User: The target is an HTH arsR-type domain-containing protein from a Euryarchaeota archaeon.

Target sequence: MASRTALDHPTRRRIHQRVLLLPGDHYRSITKALKLSEGAARHHLRILVRSRLLYEERVDGRLRYYPRGTPSAERLRKLFQKHWKYRSLRYRVLLAVRTLREARPATIASFLDVSRQLAAYHLSRLAATGKLRVVGGKYLPP

Starting minibinder: MKELEKEFKKAKTRKEVEKLMEKVFFEFFKVIDKILDSGSKEDNKELDELMELLIRLSQKYVELN

Predicted starting complex, target first:
């Protein structure tokens, strides 16, 4: 199956981008972060796996998703842990918005596993300094 | 970005694509730092281009078998 056809759909593109930047994300985390119904998430993930853009693996009792074309899951986790763990929350909020292309504070809070208040604070600071813009309660690239 | 695009065109194996993907991730993280510091229009454009390159690398990996 041609991989470019699978990514023509906006929702599948968002899922793919999330997994690129958070390899090993599990089904429930993806659905919550992107505000997808269970049926929609299952449908799109199945297509992405059949298209060979992602692969799935059961780890710690959860079905987790990894992008094909990246280093091994272990190596990629070490790469992200180095840059992710020691980076400021504001860095991680900016990264999350640029990954998702747009986000509400609740989405960022879920994506980063932080309180909505803390996510909203950093989103507002990024917007105030021109790093993001705000349209209809959503934060977007400038 | 011109150097990375040249490397993209040269990559012929899955291993080469994997190595390039890691390099592009490092550059992506650096540009986020630049945007937090000064945030030029050029830095924002470079970030978008790096994200597109990551997607293209993922597609190329699948196409190489």
């Amino acid at each position: 199956m041609a991989s470019r056809t699978a990514l023509d759909h906006p929702t599948r593109r968002r899922i793919h981008q999330r997994v690129l930047l958070l390899p090993g994300d599990h089904y429930r985390s993806i659905t919550k972060a992107l505000k997808l119904s269970e049926g929609a998430a299952r449908h799109h993930l199945r297509i992405l796996v059949r298209s060979r853009l992602l692969y799935e693996e059961r780890v710690d009792g959860r079905l987790r998703y990894y992008p094909r074309g990246t280093p091994s899951a272990e190596r990629l986790r070490k790469l992200f842990q180095k840059h992710w763990k020691y980076r400021s929350l504001r860095y991680r909020v900016l990264l999350a918005v640029r990954t998702l292309r747009e986000a509400r504070p609740a989405t960022i809070a879920s994506f980063l596993d932080v309180s909505r208040q803390l996510a909203a604070y950093h989103l507002s600071r990024l917007a105030a300094t021109g790093k993001l813009r705000v349209v209809g309660g959503k934060y977007l690239p400038p | 970005m011109k150097e990375l695009e040249k490397e993209f065109k040269k990559a012929k194996t899955r291993k080469e694509v994997e190595k390039l993907m890691e390099k592009v991730f490092f550059e992506f993280f650096k540009v986020i730092d630049k945007i937090l510091d000064s945030g030029s229009k050029e830095d924002n454009k470079e970030l978008d281009e790096l994200m597109e390159l990551l997607i293209r690398l993922s597609q190329k990996y699948v196409e190489l078998n």

Model: None of these binders has been made or tested, so every structure and binding effect here is a prediction.

User: Does Phe28→Ile/Gln59→Arg in the binder improve predicted binding?

Model: Yes, and this mutant becomes the template. The starting binder has no reliable docking position, whereas now Ile28, in helix 2, grazes target Leu21 and Leu95, and Arg59, in helix 3, grazes target Leu7. Such light contacts hardly explain the gain.

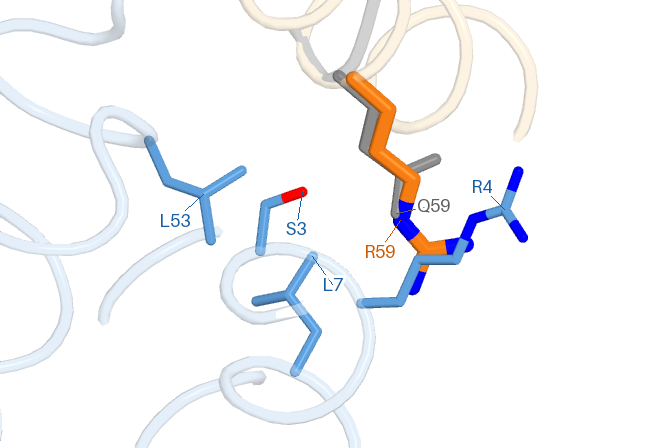
Gln59→Arg near target Ser3, Arg4, Leu7 and Leu53, with the old side chain gray, the new one orange and target residues blue. Throughout, dashed lines are the polar contacts of just the one model drawn; the text goes by what most predictions agree on, which may be fewer bonds.

User: Compared with the template, does Ile28→Tyr/Leu47→Asp bind better in the model?

Model: No, predicted binding declines, and the template stays. Ile28 lies near two target leucines and Leu47 rests against target Arg98, but the mutant has no dependable placement. Tyrosine may be too bulky, or aspartate may sacrifice useful nonpolar contact.

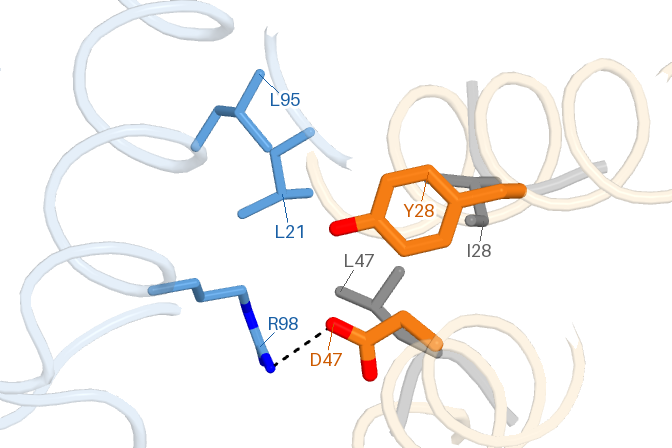
Ile28→Tyr/Leu47→Asp with target Leu21, Leu95 and Arg98.

User: Does Phe25→Leu/Leu36→Phe/Asn44→Glu tighten or loosen the modelled complex?

Model: It loosens it greatly, so we discard it. In the template, Phe25 meets target Leu20 and Leu21, Leu36 meets target Tyr91 and Leu94, and Asn44 hydrogen-bonds to target Arg98. With all three changed, the binder no longer docks convincingly, and no one mutation can be blamed.

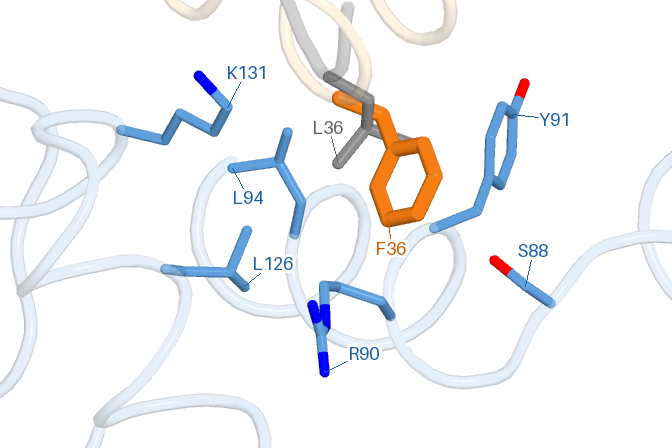
Leu36→Phe, overlaid on the earlier pose, with target Arg90, Tyr91 and Leu94.

User: Is Phe26→Val/Phe29→Pro/Val62→Ser predicted to gain affinity?

Model: Yes, and it is the new template. Ser62, late in helix 3, keeps valine's contacts with target Arg52 and Leu53, and its hydroxyl allows a new hydrogen bond to target Ser3. In helix 2, Val26 still only brushes target Leu79, while Pro29 keeps contact with target His83 but loses a backbone hydrogen bond to Tyr91. The serine's bond may help, though its effect is not isolated.

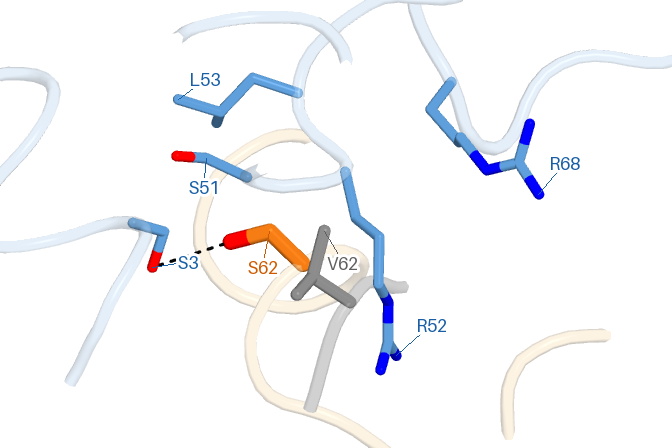
Val62→Ser with target Ser3, Arg52 and Leu53.

User: Categorise Val17→Gln/Pro29→Met/Tyr61→Asp: is it expected to enhance affinity, reduce it or be neutral?

Model: It is predicted to reduce affinity, and we leave it behind. Met29 restores the backbone bond to target Tyr91. However, Gln17 loses valine's light touch on target Gly69, and Asp61 reaches only target Arg68, where tyrosine also covers Gly69. Binder Glu18 and Met21 leave Gly69 too, so uncovering this loop may be the cost.

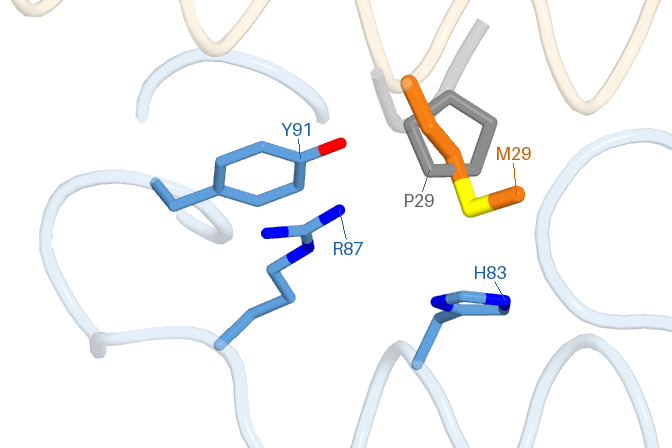
Pro29→Met with target His83, Arg87 and Tyr91.

User: What happens to predicted binding with Met21→Tyr/Arg59→Ile?

Model: It is roughly unchanged, so the template stands. Met21 touches only target Gly69, whereas the broad tyrosine ring also reaches Leu20, Pro67 and Thr70. Ile59 adds target Arg4 to its Leu7 contact. Losses in helix 3 may offset this, including binder Leu64's backbone bond to target Arg52.

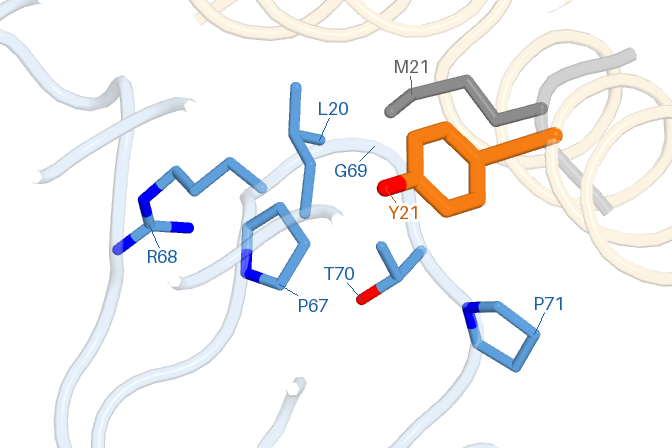
Met21→Tyr with target Leu20, Pro67, Gly69 and Thr70.

User: Does Met21→Tyr/Asn44→Asp improve predicted binding?

Model: Yes, and both mutations carry forward. Tyr21 trades methionine's contact with target Gly69 for Leu20 and Thr70. Asp44, early in helix 3, keeps the backbone bond to target Arg98, turns asparagine's side-chain hydrogen bond into a salt bridge, and touches target Pro142. That charge pairing is a plausible benefit, although Tyr21 has not been assessed alone.

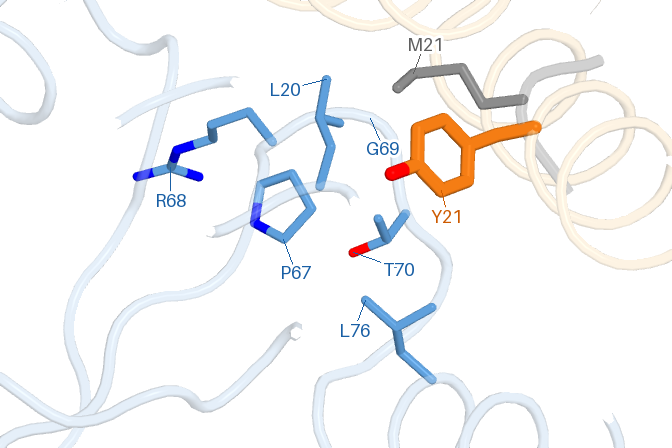
Met21→Tyr with target Leu20, Pro67, Thr70 and Leu76.

User: Against the template, is Ile32→Val/Arg59→Ile predicted to bind better?

Model: No, modelled binding declines, and we keep the template. The shorter Val32, in helix 2, holds target Tyr91 but no longer reaches Leu95, and binder Val26 slips off target His83. Ile59 again adds target Arg4. Lost packing may outweigh that addition in this background.

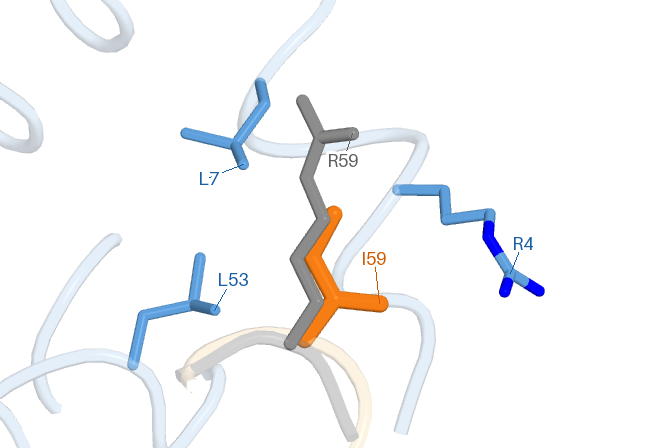
Arg59→Ile with target Arg4, Leu7 and Leu53.

User: In the model, does Glu22→His/Ile35→Leu/Ser58→Thr tighten or loosen the complex?

Model: It loosens it sharply and is dropped. The template's Glu22 forms a salt bridge with target Arg75, Ile35 sits against target Leu94 with a backbone bond to Lys131, and Ser58 hydrogen-bonds to target His16 and the Arg68 backbone. The mutant finds no clear binding position. Histidine removes a negative charge, and the other two alter side-chain shape, so any could contribute.

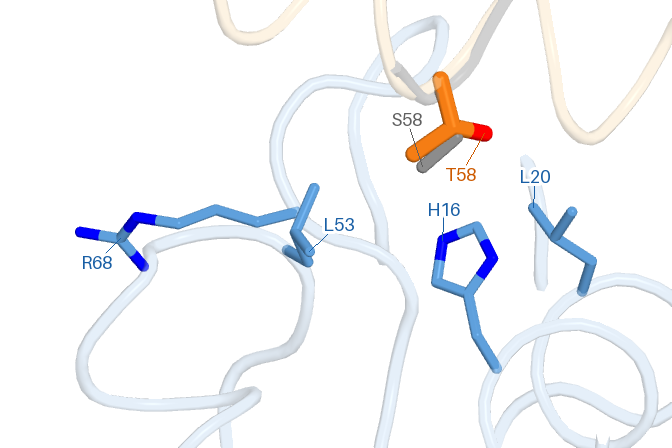
Ser58→Thr with target His16, Leu20 and Arg68.

User: Is Ile32→Asp/Glu52→Gln/Glu63→Asn a predicted gain in affinity?

Model: No, predicted affinity falls steeply, and the template stays. Docking becomes unreliable. Aspartate puts a charge where isoleucine meets target Tyr91 and Leu95, probably a poor match for that hydrophobic patch. Asn63 also cannot make glutamate's salt bridge to target Arg4, while Glu52 has no steady contact to lose.

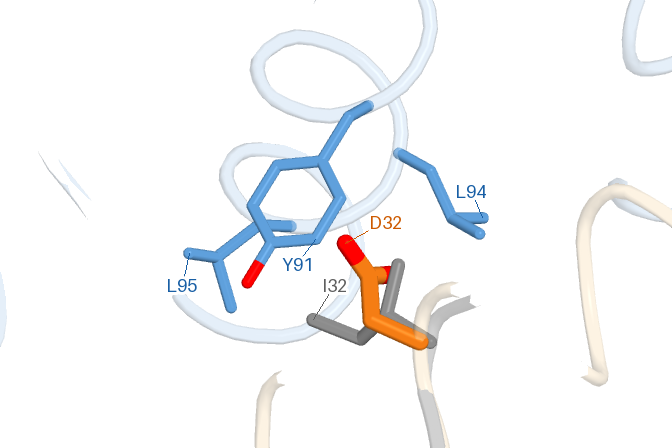
Ile32→Asp, overlaid on the earlier pose, with target Tyr91, Leu94 and Leu95.

User: How would you categorise the predicted effect of Glu22→Leu/Phe25→Asn/Val26→Arg?

Model: It is affinity-reducing in the model, so we pass it over. Leu22 touches target Pro71 but gives up the Arg75 salt bridge. Phe25 nestles against target Leu79, Phe80 and Trp84, whereas the small, polar asparagine only skims Leu20 and Leu79. Arg26 loses valine's contact with target His83. Helix 2 seems to lose both charge pairing and hydrophobic grip.

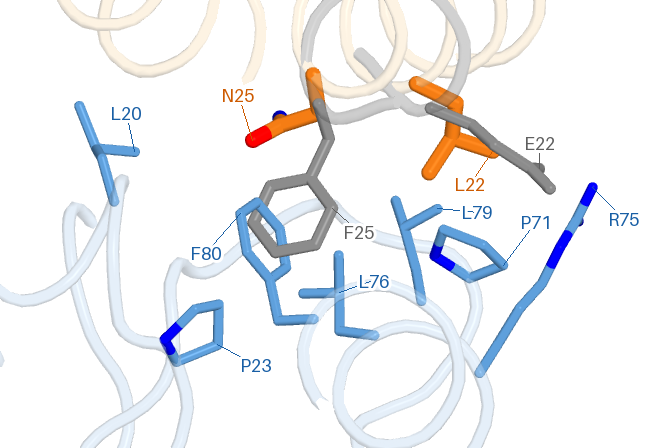
Phe25→Asn and Glu22→Leu with target Pro71, Arg75, Leu79 and Phe80.

User: What happens to modelled binding if we go with Val17→Thr/Glu18→Asp/Val26→Leu?

Model: It is predicted to get much weaker, and the template remains. Thr17 loses a faint contact with target Gly69, the shorter Asp18 leaves target Thr70 and merely grazes Pro71, and Leu26 is looser against target His83 than valine. Binder Leu54 also leaves target Leu20. These modest changes do not fully explain so large a drop.

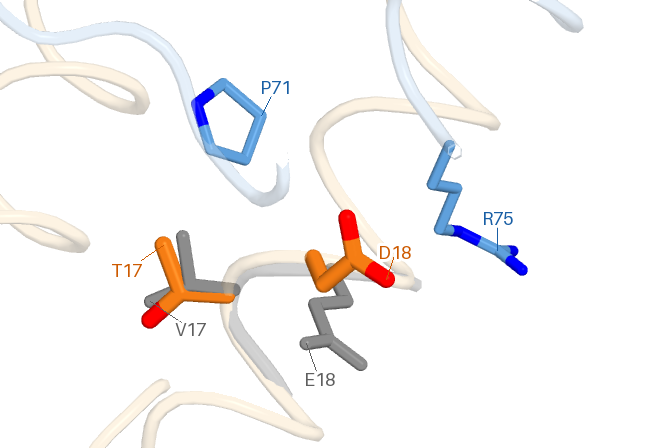
Glu18→Asp and Val17→Thr, with the old binder overlaid on the new pose, near target Pro71 and Arg75.

User: Does Ser38→Glu/Leu54→Tyr improve binding in the model?

Model: No, predicted binding is worse, and neither is kept. Tyr54, in helix 3, retains leucine's contact with target Leu20 and adds a hydrogen bond to its backbone. Glu38, in a loop, turns a light touch on target Lys131 into a backbone bond. Yet binder Tyr21 leaves target Leu20 and Val26 leaves target His83, so the new bonds may come at the expense of fit elsewhere.

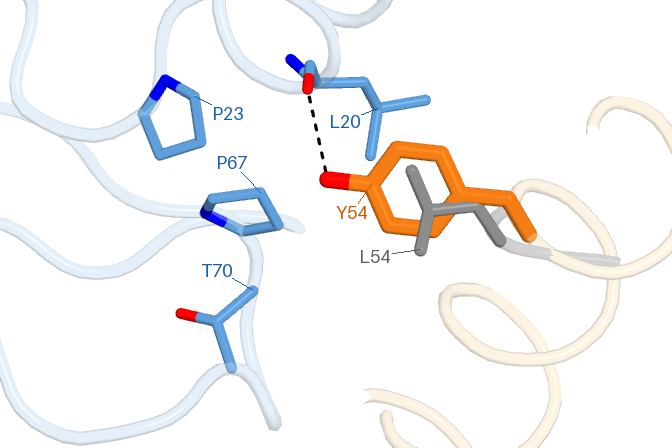
Leu54→Tyr with target Leu20, Pro23, Pro67 and Thr70.

User: Relative to the template, does Glu27→Arg/Ile35→Val improve predicted binding?

Model: No, it declines greatly, so the template holds. Val35 still touches target Leu94 but lacks the backbone bond to Lys131. Position 27 has no steady contact either way, though added positive charge may be unwelcome near this arginine-rich target. The contacts alone do not account for the size of the loss.

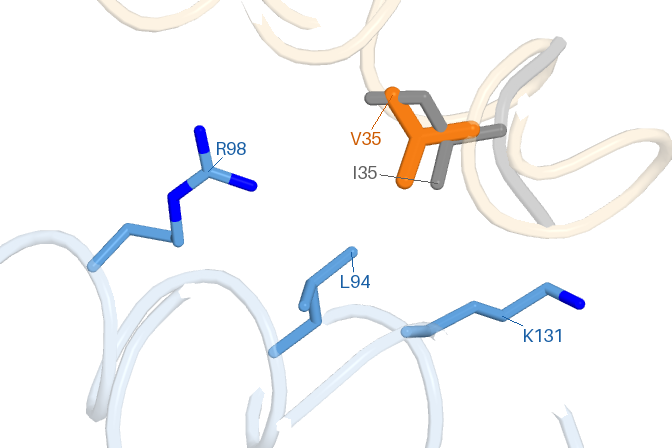
Ile35→Val with target Leu94, Arg98 and Lys131.

User: Does Val26→Phe/Pro29→Phe/Ile32→Val tighten or loosen the computed complex?

Model: It loosens it, and we set it aside. Phe26 adds target Leu79 to His83. Phe29 exchanges proline's contact with target Trp84 for Phe80 and Leu95, and bonds to Tyr91 through the backbone. Meanwhile Val32 loses target Leu95, and binder Leu36 loses target Arg90. The rings touch more of the target, but perhaps seat helix 2 less well.

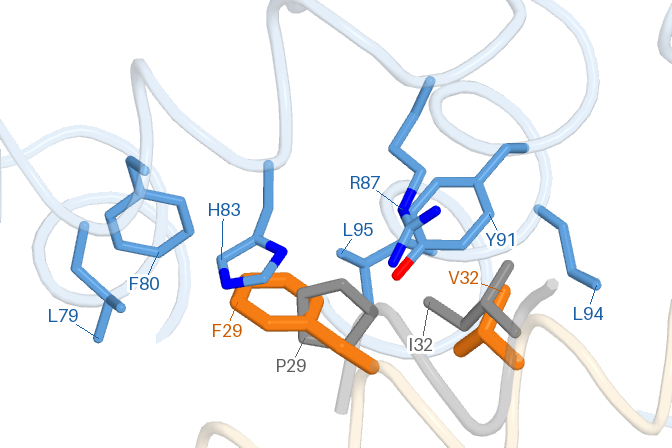
Pro29→Phe and Ile32→Val with target Phe80, His83, Tyr91 and Leu95.

User: Is Val26→Leu/Met51→Leu/Leu54→Arg expected to gain affinity?

Model: Yes, predicted affinity improves, giving a new template. Arg54 keeps contact with target Leu20 and hydrogen-bonds to its backbone. Tyr54 makes such a bond too, so the bond alone is not the explanation, though a flexible arginine may fit more easily. Leu26 holds target His83, and Leu51 keeps target Arg98 while losing Thr99. The credit cannot be divided among them.

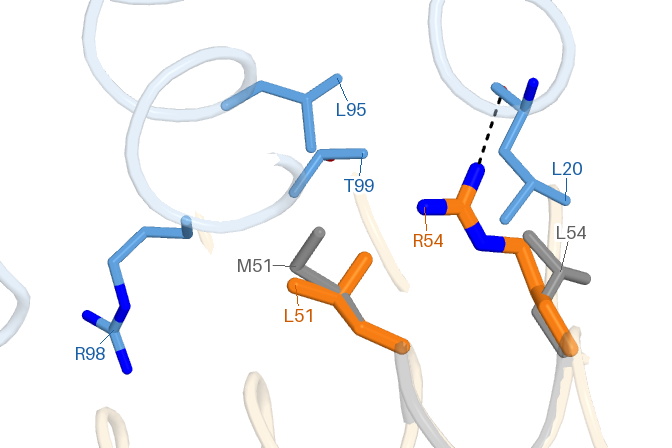
Met51→Leu and Leu54→Arg with target Leu20, Leu95, Arg98 and Thr99.

User: Categorise the predicted effect of Ile32→Val/Asp37→Glu/Arg59→Ile.

Model: It is affinity-enhancing in the model and becomes the template. Val32 again keeps target Tyr91 and loses Leu95, but now binder Ile28 settles against Leu95, perhaps compensating. Ile59 only brushes target Arg4 and Leu53, dropping arginine's faint Leu7 contact, and position 37 has no steady contact before or after. Val32 with Ile59 fares worse in the earlier template, so the difference presumably lies in Glu37 or the changes at 26, 51 and 54.

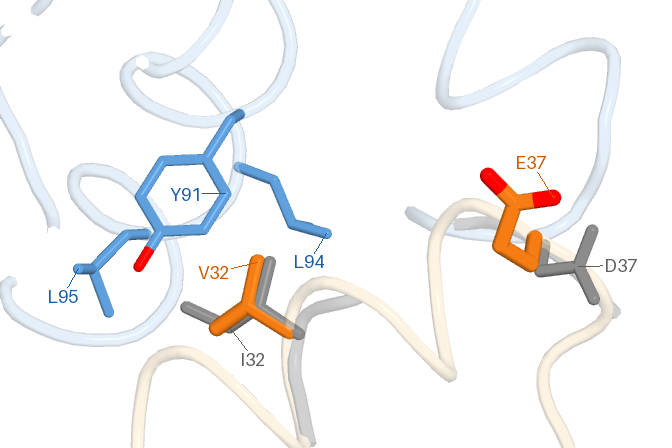
Ile32→Val and Asp37→Glu with target Tyr91, Leu94 and Leu95.

User: What happens to predicted binding with Phe25→Leu/Arg54→Ala/Tyr61→Val?

Model: It gets far weaker, and the template stays. Leu25 keeps target Leu76 and gains Pro67, but loses Leu79 and Phe80. Ala54 cannot make arginine's bond to target Leu20 and scarcely reaches it, while Val61 keeps target Gly69 but loses Arg68. All three side chains shrink, probably leaving the interface underfilled.

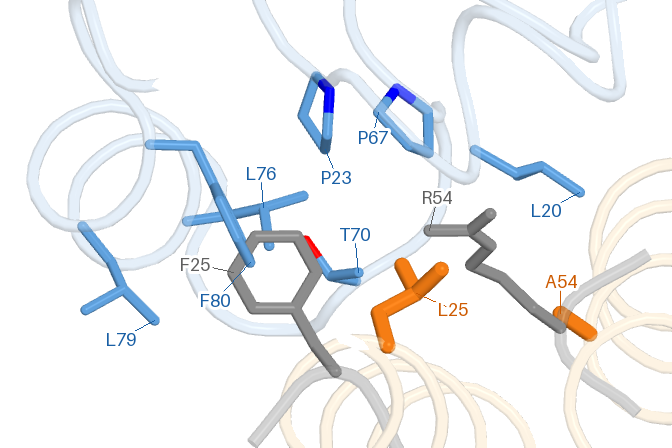
Phe25→Leu and Arg54→Ala with target Leu20, Leu76, Leu79 and Phe80.

User: Which design is best overall, and what does this target want from a binder?

Model: The best is the template formed by Ile32→Val/Asp37→Glu/Arg59→Ile. It is predicted to bind far better than the starting binder, with a confidently modelled interface.

Its sequence is: MKELEKEFKKAKTRKEVEKLYEKVFLEIPKVVDKILESGSKEDDKELDELLELRIRLSIKYSELN

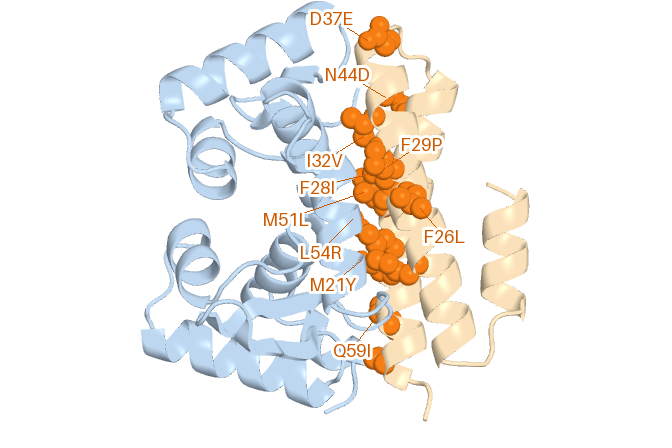
The whole final complex, with the target pale blue, the binder pale orange and side chains that differ from the start as orange spheres.

The predictions favor a hydrophobic face on binder helix 2. Phe25 lies against target Leu76, Leu79 and Phe80, and Pro29 against target His83. The aliphatic Ile28, Val32, Ile35 and Leu36 together cover target Tyr91, Leu94 and Leu95. Two binder tyrosines, 21 and 61, cover the target stretch from Pro67 to Thr70.

They also favor acidic side chains facing the target's arginines. Binder Glu22 pairs with Arg75, Asp33 with Arg87, Asp44 and Asp48 with Arg98, Glu52 with Arg101, and Glu63 with Arg4. Along helix 3, Leu47 and Leu51 flank target Arg98, while hydrogen bonds run from Arg54 to the target's Leu20 backbone, Ser58 to its Arg68 backbone, and Ser62 to its Ser3.

The predictions argue against shrinking binder Phe25 or Tyr61, replacing Ile35, putting a charge at 32, or removing the acids at 22 and 63. Each of these changes comes with other mutations, so the warnings are inferences. Extra bulk or an extra hydrogen bond is no guarantee, and a mutation's predicted value can depend on the rest of the binder.